Scientist: The target is a CPCC family cysteine-rich protein from Streptomycetaceae: MSDRYPCPCCGHRVLDAMPGSYEICPVCFWEDDGVQFRWPTIAGGANKVSLIEAQRNCQDFGACDEHGRRYVRLRPRISRSTPPGAPST

The starting nanobody, numbered sequentially along its chain, is: QVQLVEYGGGSVQAGGYLRLSCVASGSDFRYWSYGWYRQAPGKERELVASITVIDTITYADSVKGRFTISRDNAKNTVYLQMNSLKPEDTAVYYCAARKGSKGERFYWGQGTQVTVSS

This is the structural model for those sequences.
């Protein structure tokens, strides 16, 4: 039995591992870089934008950054799982 | 678990061409990065070409202009088109995969032999 973990960017419970796995969220395209999770203002890791900026982008247009918009599996205009700004923790 | 299977190896004359395929299973293919590596007898394995989740491509200098990597997300397949082959390209070619752009664990195929004779 496996648990799903929330994406640090969008909050959807779609990841298979705890933060730091390098898994890409299929909802918002955030790559789970443990350094950017631990230090959420750092840009230039696996993701060009910081986690803080990515969270804002996800609220604004449903992906971690503009480039990610073309790679998401489901891209509703509005997040459909956890309420905006309230990640599961 | 990810499984990678290479196809398309063989023997060709110098100046010829081959296309290698790597079929992946057990991964969310579009959110993984892939590469081709090769190892000639007595030498270390070396990167030939890689392609990231956002289609950023890197080639070894020795193959630039002759080899092309591509991916087909609908077929879960990565390709290596090898043109203008040289005897120096003789090696076992391996497909490799990793999660995202920076996943630490590499997954490897069994390899396929490419032999280029003069």
């Amino acid at each position: 039995m496996s648990d799903r973990y929330p994406c640090p960017c969008c909050g959807h419970r779609v990841l298979d591992a705890m933060p730091g796995s390098y898994e890409i969220c299929p909802v918002c395209f955030w790559e789970d870089d443990g350094v950017q999770f631990r230090w959420p203002t750092i840009a230039g890791g696996a993701n060009k934008v910081s986690l803080i900026e990515a969270q804002r982008n996800c609220q604004d247009f449903g992906a971690c950054d503009e480039h990610g918009r073309r790679y998401v599996r489901l891209r509703p205009r509005i997040s459909r799982s956890t309420p905006p700004g309230a990640p599961s923790t | 678990q990810v499984q990678l299977v290479e196809y398309g190896g063989g023997s060709v004359q110098a100046g010829g061409y081959l296309r290698l395929s790597c079929v992946a299973s057990g991964s969310d293919f579009r959110y993984w990065s892939y590469g081709w590596y090769r190892q000639a007898p007595g030498k270390e394995r070396e990167l030939v070409a890689s392609i990231t989740v956002i289609d950023t491509i890197t080639y070894a200098d020795s193959v630039k202009g002759r080899f092309t990597i591509s991916r087909d997300n609908a077929k879960n397949t990565v390709y290596l088109q090898m043109n203008s082959l040289k005897p120096e390209d003789t090696a076992v070619y391996y497909c490799a995969a990793r999660k995202g752009s920076k996943g630490e664990r590499f997954y490897w195929g069994q390899g396929t032999q490419v032999t280029v004779s003069s």

Colleague: All structures and effects here come from comparing computed models, not from measurements.

Scientist: What do the nanobody mutations p.Tyr31Arg and p.Gly103Glu do?

Colleague: Predicted affinity falls sharply, so both are dropped. Tyr31 in CDR1 lies against target Ile24, Pro26, Phe29 and Tyr71 and hydrogen-bonds to the target backbone, while Gly103 in CDR3 only grazes target Tyr22 and Glu31. The variant has no reliable placement. Arginine may suit that hydrophobic patch poorly, but either mutation could be responsible.

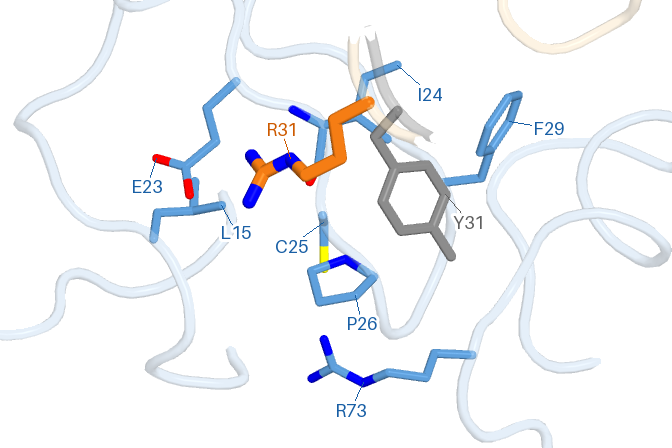
Here p.Tyr31Arg is overlaid on the earlier pose near target Ile24, Pro26 and Phe29, with the old side chain gray, the new one orange and target residues blue. In every panel, a dashed line is a polar contact in that particular model; the text follows the consensus of the predictions, so the two can differ.

Scientist: How about p.Ile54Thr, p.Lys102Tyr and p.Glu104Lys?

Colleague: Predicted binding is greatly improved, making this the current lead. Thr54 in CDR2 keeps isoleucine's contacts with target Phe29 and Tyr71, and Lys104 still rests on target Tyr22. Tyr102 retains lysine's contacts and adds packing against target Glu31. Binder Tyr31 gains contact with target Arg73, although binder Ser101 loses a hydrogen bond to Glu31. Extra packing may help, but no single mutation can take the credit.

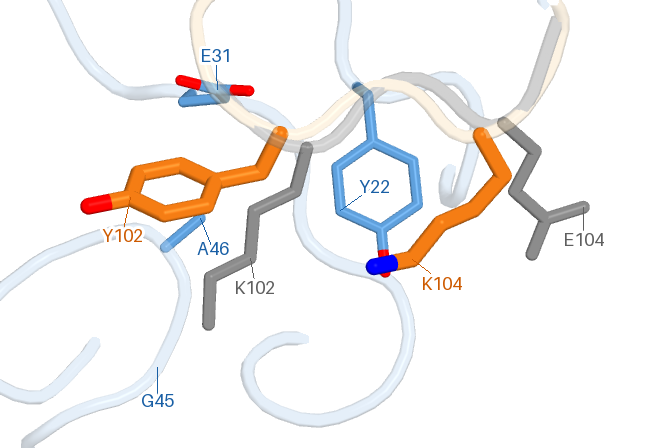
The mutations p.Lys102Tyr and p.Glu104Lys appear beside target Tyr22, Glu31 and Ala46.

Scientist: And p.Tyr31Met with p.Thr54Val?

Colleague: They are expected to reduce affinity greatly against the current lead, which stays. The model cannot place the variant with confidence. Both mutations remove a hydroxyl from a residue touching target Phe29, and methionine also gives up an aromatic ring that may fit this patch.

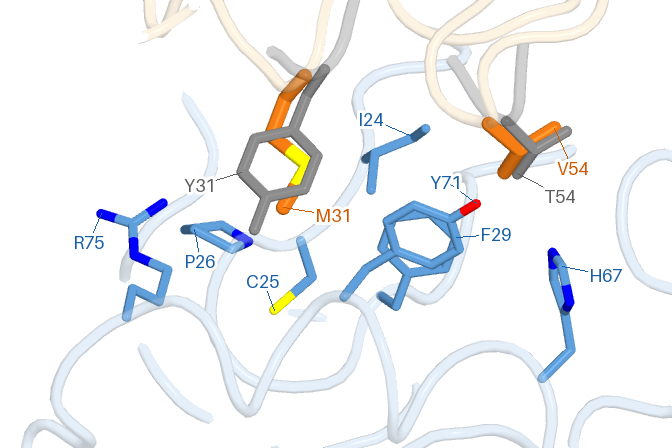
This view shows p.Tyr31Met and p.Thr54Val with target Ile24, Phe29 and Tyr71.

Scientist: What does p.Thr54Gln do alone?

Colleague: It is predicted to be very harmful and is discarded. Threonine sits against target Phe29 and Tyr71, whereas glutamine yields no dependable pose. A longer, flexible polar side chain probably fits poorly against those rings.

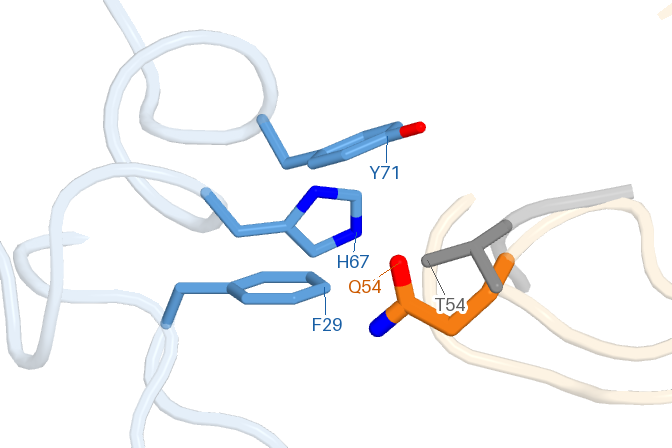
The mutation p.Thr54Gln is superimposed on the earlier pose by target Phe29, His67 and Tyr71.

Scientist: What about p.Arg30Lys and p.Lys99Ser?

Colleague: Predicted affinity falls steeply, and neither is kept. Binder Arg30 bonds to the backbone of target Arg70 and leans on Tyr71, while binder Lys99 touches target Glu23. Shorter side chains might not reach these partners, but the new pose is too uncertain to tell.

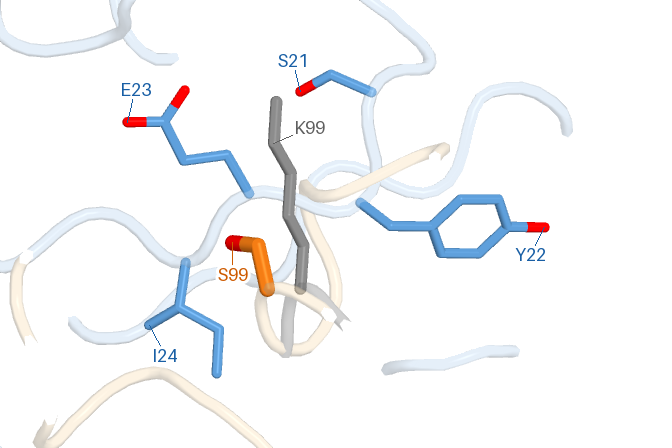
Overlaid on the earlier pose, p.Lys99Ser appears near target Tyr22 and Glu23.

Scientist: Suppose the only mutation is p.Arg30Gln.

Colleague: That is expected to enhance affinity, and it becomes the current lead. Gln30 trades arginine's contacts for hydrogen bonds to target Arg73 and the backbone of target Tyr71. A neutral amide can both donate and accept hydrogen bonds, and it plausibly sits better near Arg73 than another positive charge.

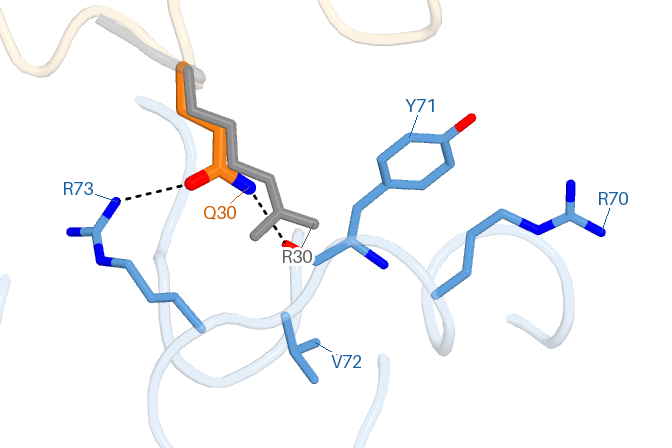
Target Arg70, Tyr71 and Arg73 accompany p.Arg30Gln in this close-up.

Scientist: How do p.Val53Pro and p.Tyr102Met fare?

Colleague: They are predicted to be helpful, and both join the current lead. Pro53 keeps valine's contact with target Ile24 but loses Phe29. Met102 holds target Tyr22 and Ala46 and the backbone bond to Glu31, but stops packing on that glutamate. Binder Ser101 regains its hydrogen bond to Glu31. Slimmer methionine may leave room for that bond, or proline may stiffen CDR2; the trial cannot separate them.

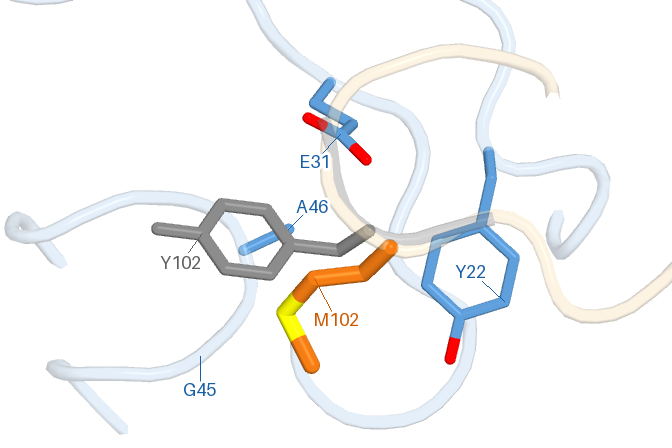
The mutation p.Tyr102Met is drawn with target Tyr22, Glu31 and Ala46.

Scientist: What follows from p.Tyr31Phe, p.Gly100Asn and p.Met102Tyr?

Colleague: Predicted binding is greatly reduced, so the current lead stands. No trustworthy pose emerges. Phenylalanine lacks tyrosine's hydroxyl, and tyrosine at 102 undoes part of the preceding gain's changes. Gly100 skims target Tyr22, Ile24 and Glu31, where an added side chain could be crowded.

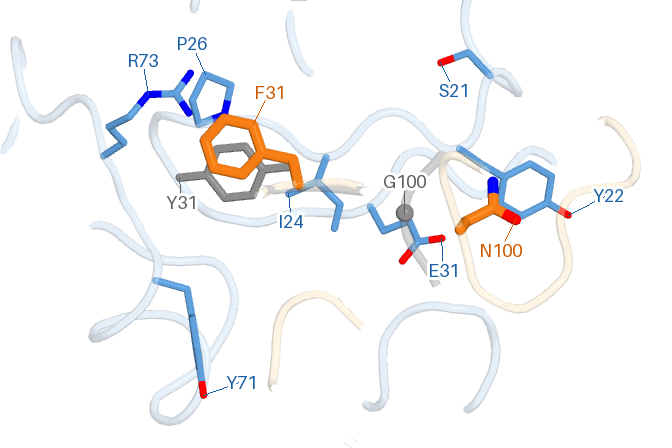
On the earlier pose, p.Tyr31Phe and p.Gly100Asn appear with target Tyr22, Ile24, Pro26 and Glu31.

Scientist: And p.Lys99Asn, p.Ser101Leu and p.Gly103Asp, all in CDR3?

Colleague: The set is predicted to be very harmful and is rejected. Its placement is unresolved. Asparagine may miss Lys99's contact with target Tyr22, leucine cannot make serine's side-chain bond to target Glu31, and aspartate could bring a negative charge near that glutamate.

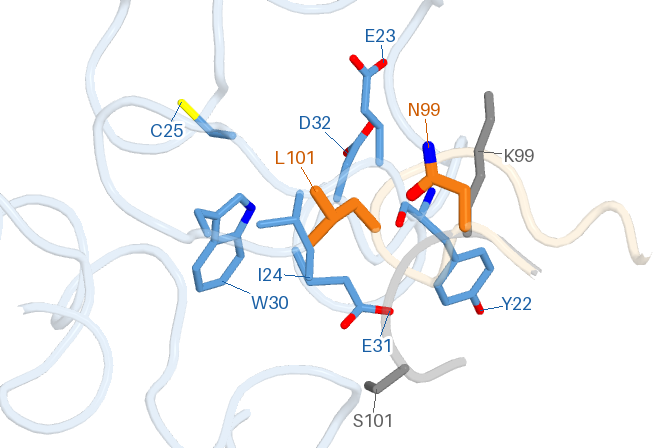
The mutations p.Lys99Asn and p.Ser101Leu are laid onto the earlier pose near target Tyr22, Glu23 and Glu31.

Scientist: What if p.Tyr31Phe is paired with p.Gly103Phe?

Colleague: Predicted affinity falls a long way, and neither carries forward. The model finds no convincing arrangement. Besides the missing hydroxyl at 31, a bulky ring replaces a glycine that may give CDR3 room or flexibility.

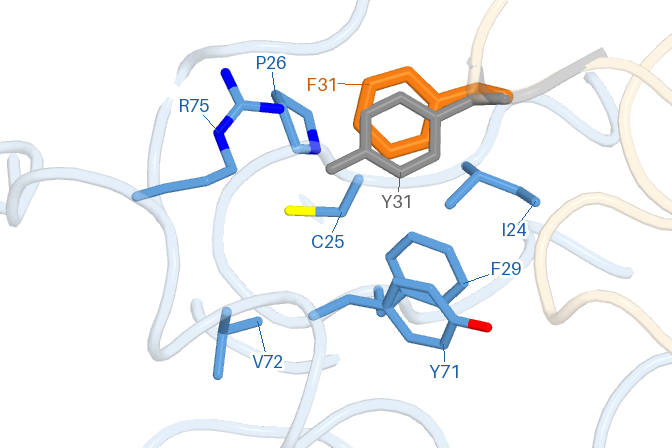
This close-up shows p.Tyr31Phe with target Ile24, Pro26 and Phe29.

Scientist: Consider p.Tyr31Trp, p.Gly100Ala and p.Ser101Asn.

Colleague: They are expected to reduce affinity severely, leaving the current lead in place. Each enlarges a residue at the interface, so crowding around target Ile24 or Glu31 is plausible. Without a reliable pose, that remains a guess.

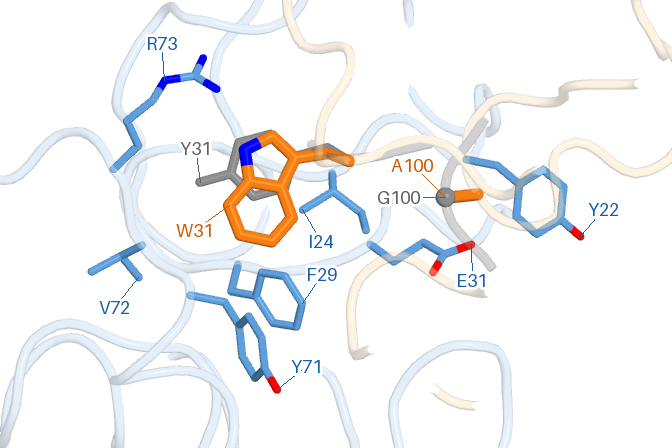
Superimposed on the earlier pose, p.Tyr31Trp and p.Gly100Ala appear with target Ile24, Phe29 and Glu31.

Scientist: How about p.Thr54Ile, p.Met102Tyr and p.Lys104Arg?

Colleague: Predicted binding is reduced, so they are set aside. Ile54 adds contact with target His67 and a backbone bond to Tyr71, and Tyr102 packs on target Glu31. However, Arg104 only brushes target Tyr22, binder Lys99 loses that ring, and binder Ser101 loses a bond to Glu31. The CDR3 losses seem to outweigh the gains.

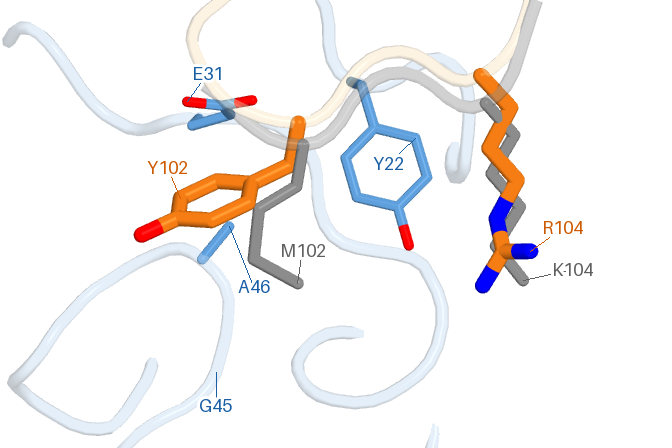
The mutations p.Met102Tyr and p.Lys104Arg are shown by target Tyr22, Glu31 and Ala46.

Scientist: And p.Met102Tyr with p.Lys104Glu?

Colleague: This pair is predicted to be harmful and is not kept. Glu104 scarcely reaches target Tyr22, and binder Lys99 and Ser101 suffer the same losses as before. Tyr102 again packs on target Glu31, which suggests that its ring competes with serine's bond, though position 104 may also matter.

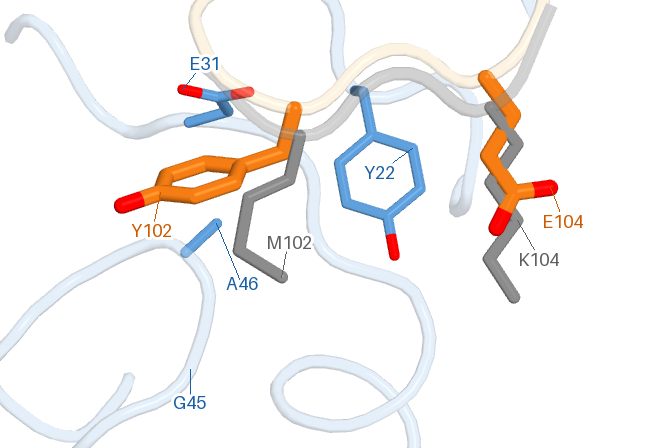
Target Tyr22, Glu31 and Ala46 are drawn with p.Met102Tyr and p.Lys104Glu.

Scientist: What about p.Ser101Lys together with p.Met102Tyr and p.Lys104Glu?

Colleague: Predicted affinity falls far below that of the current lead, which remains. Only Lys101 distinguishes this from the preceding variant, yet the pose is now uncertain. Although lysine's charge complements target Glu31, the site apparently needs something as small as serine.

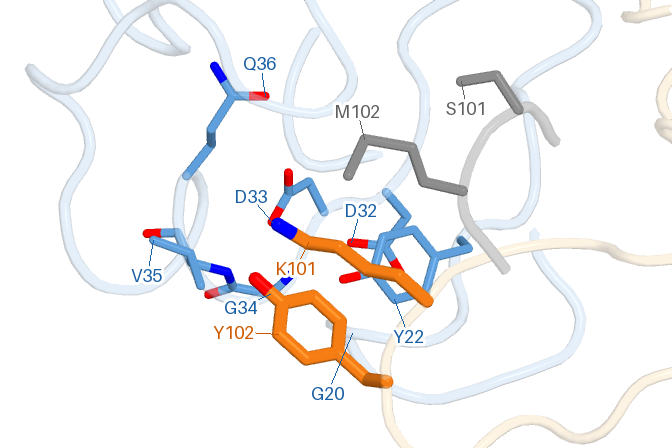
The mutations p.Ser101Lys and p.Met102Tyr are overlaid on the earlier pose near target Tyr22, Asp32 and Asp33.

Scientist: What does p.Tyr31Phe do by itself?

Colleague: It is expected to reduce affinity, so tyrosine stays. Phenylalanine keeps the packing on target Ile24, Pro26, Phe29 and Arg73 but loses the hydrogen bonds to the backbone of Tyr71 and Arg73, pointing to a role for the hydroxyl. The larger losses in earlier Phe31 trials probably also reflect the accompanying mutations.

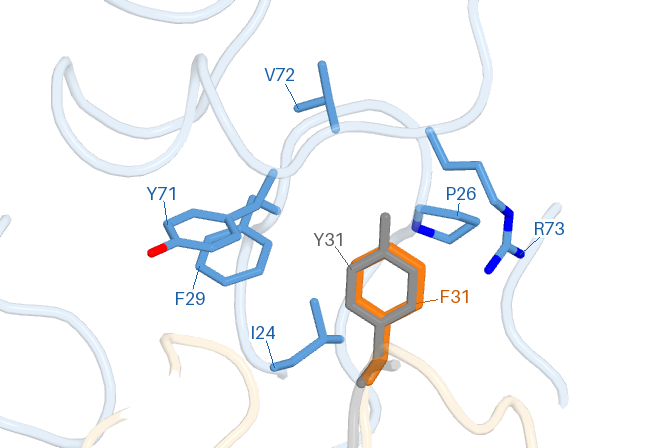
Here p.Tyr31Phe appears with target Pro26, Phe29, Tyr71 and Arg73.

Scientist: And p.Tyr31Met by itself?

Colleague: Predicted binding is greatly reduced, and it is dropped. Methionine touches target Ile24, Phe29 and Arg75 but loses Pro26, Arg73 and both backbone bonds. Binder Asp28 loses its salt bridge to Arg73, and binder Gln30 its bond to Tyr71. A new bond from binder Asp55 to target Tyr71 does not compensate. The ring seems to hold neighboring CDR1 contacts in place.

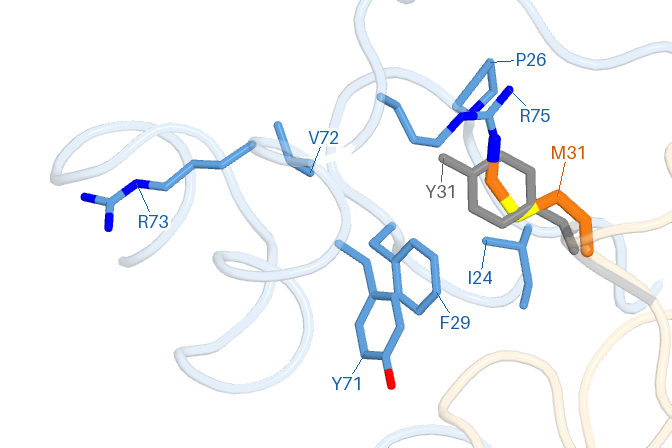
The mutation p.Tyr31Met is shown with target Ile24, Phe29, Arg73 and Arg75.

Scientist: Which design is best overall?

Colleague: The one carrying p.Arg30Gln, p.Val53Pro, p.Ile54Thr, p.Lys102Met and p.Glu104Lys has a confidently modelled interface and far better predicted binding than the start: QVQLVEYGGGSVQAGGYLRLSCVASGSDFQYWSYGWYRQAPGKERELVASITPTDTITYADSVKGRFTISRDNAKNTVYLQMNSLKPEDTAVYYCAARKGSMGKRFYWGQGTQVTVSS

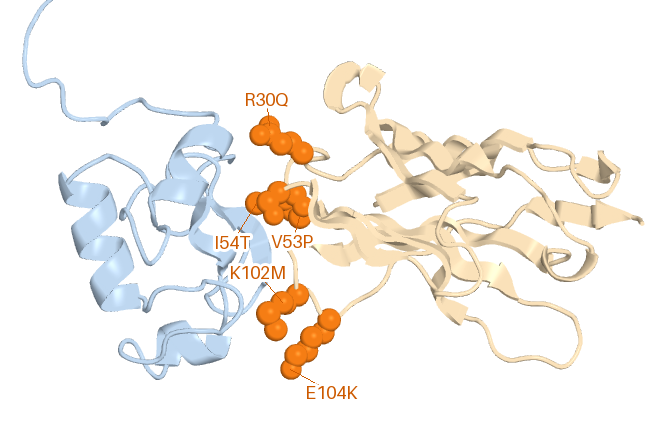
The final complex shows the target in pale blue and the binder in pale orange, with side chains that differ from the start as orange spheres.

Scientist: What does this target want from a binder?

Colleague: The predictions favor tyrosine at binder position 31, with its ring on target Ile24, Pro26 and Phe29 and its hydroxyl available to the target backbone. Nearby, they favor acidic Asp28 opposite target Arg73 and neutral Gln30 beside target Tyr71. In CDR2, compact Pro53 and Thr54 cover target Ile24, Phe29 and Tyr71.

In CDR3, they favor small, polar Ser101 bonding to target Glu31, flexible Met102 against target Tyr22 and Ala46, and lysines at 99 and 104 on Tyr22. Much of that evidence comes from combined mutations, as does the case for keeping Gly100 and Gly103. The clearest things to avoid are replacing Tyr31, putting glutamine at 54 and putting a long side chain such as lysine at 101.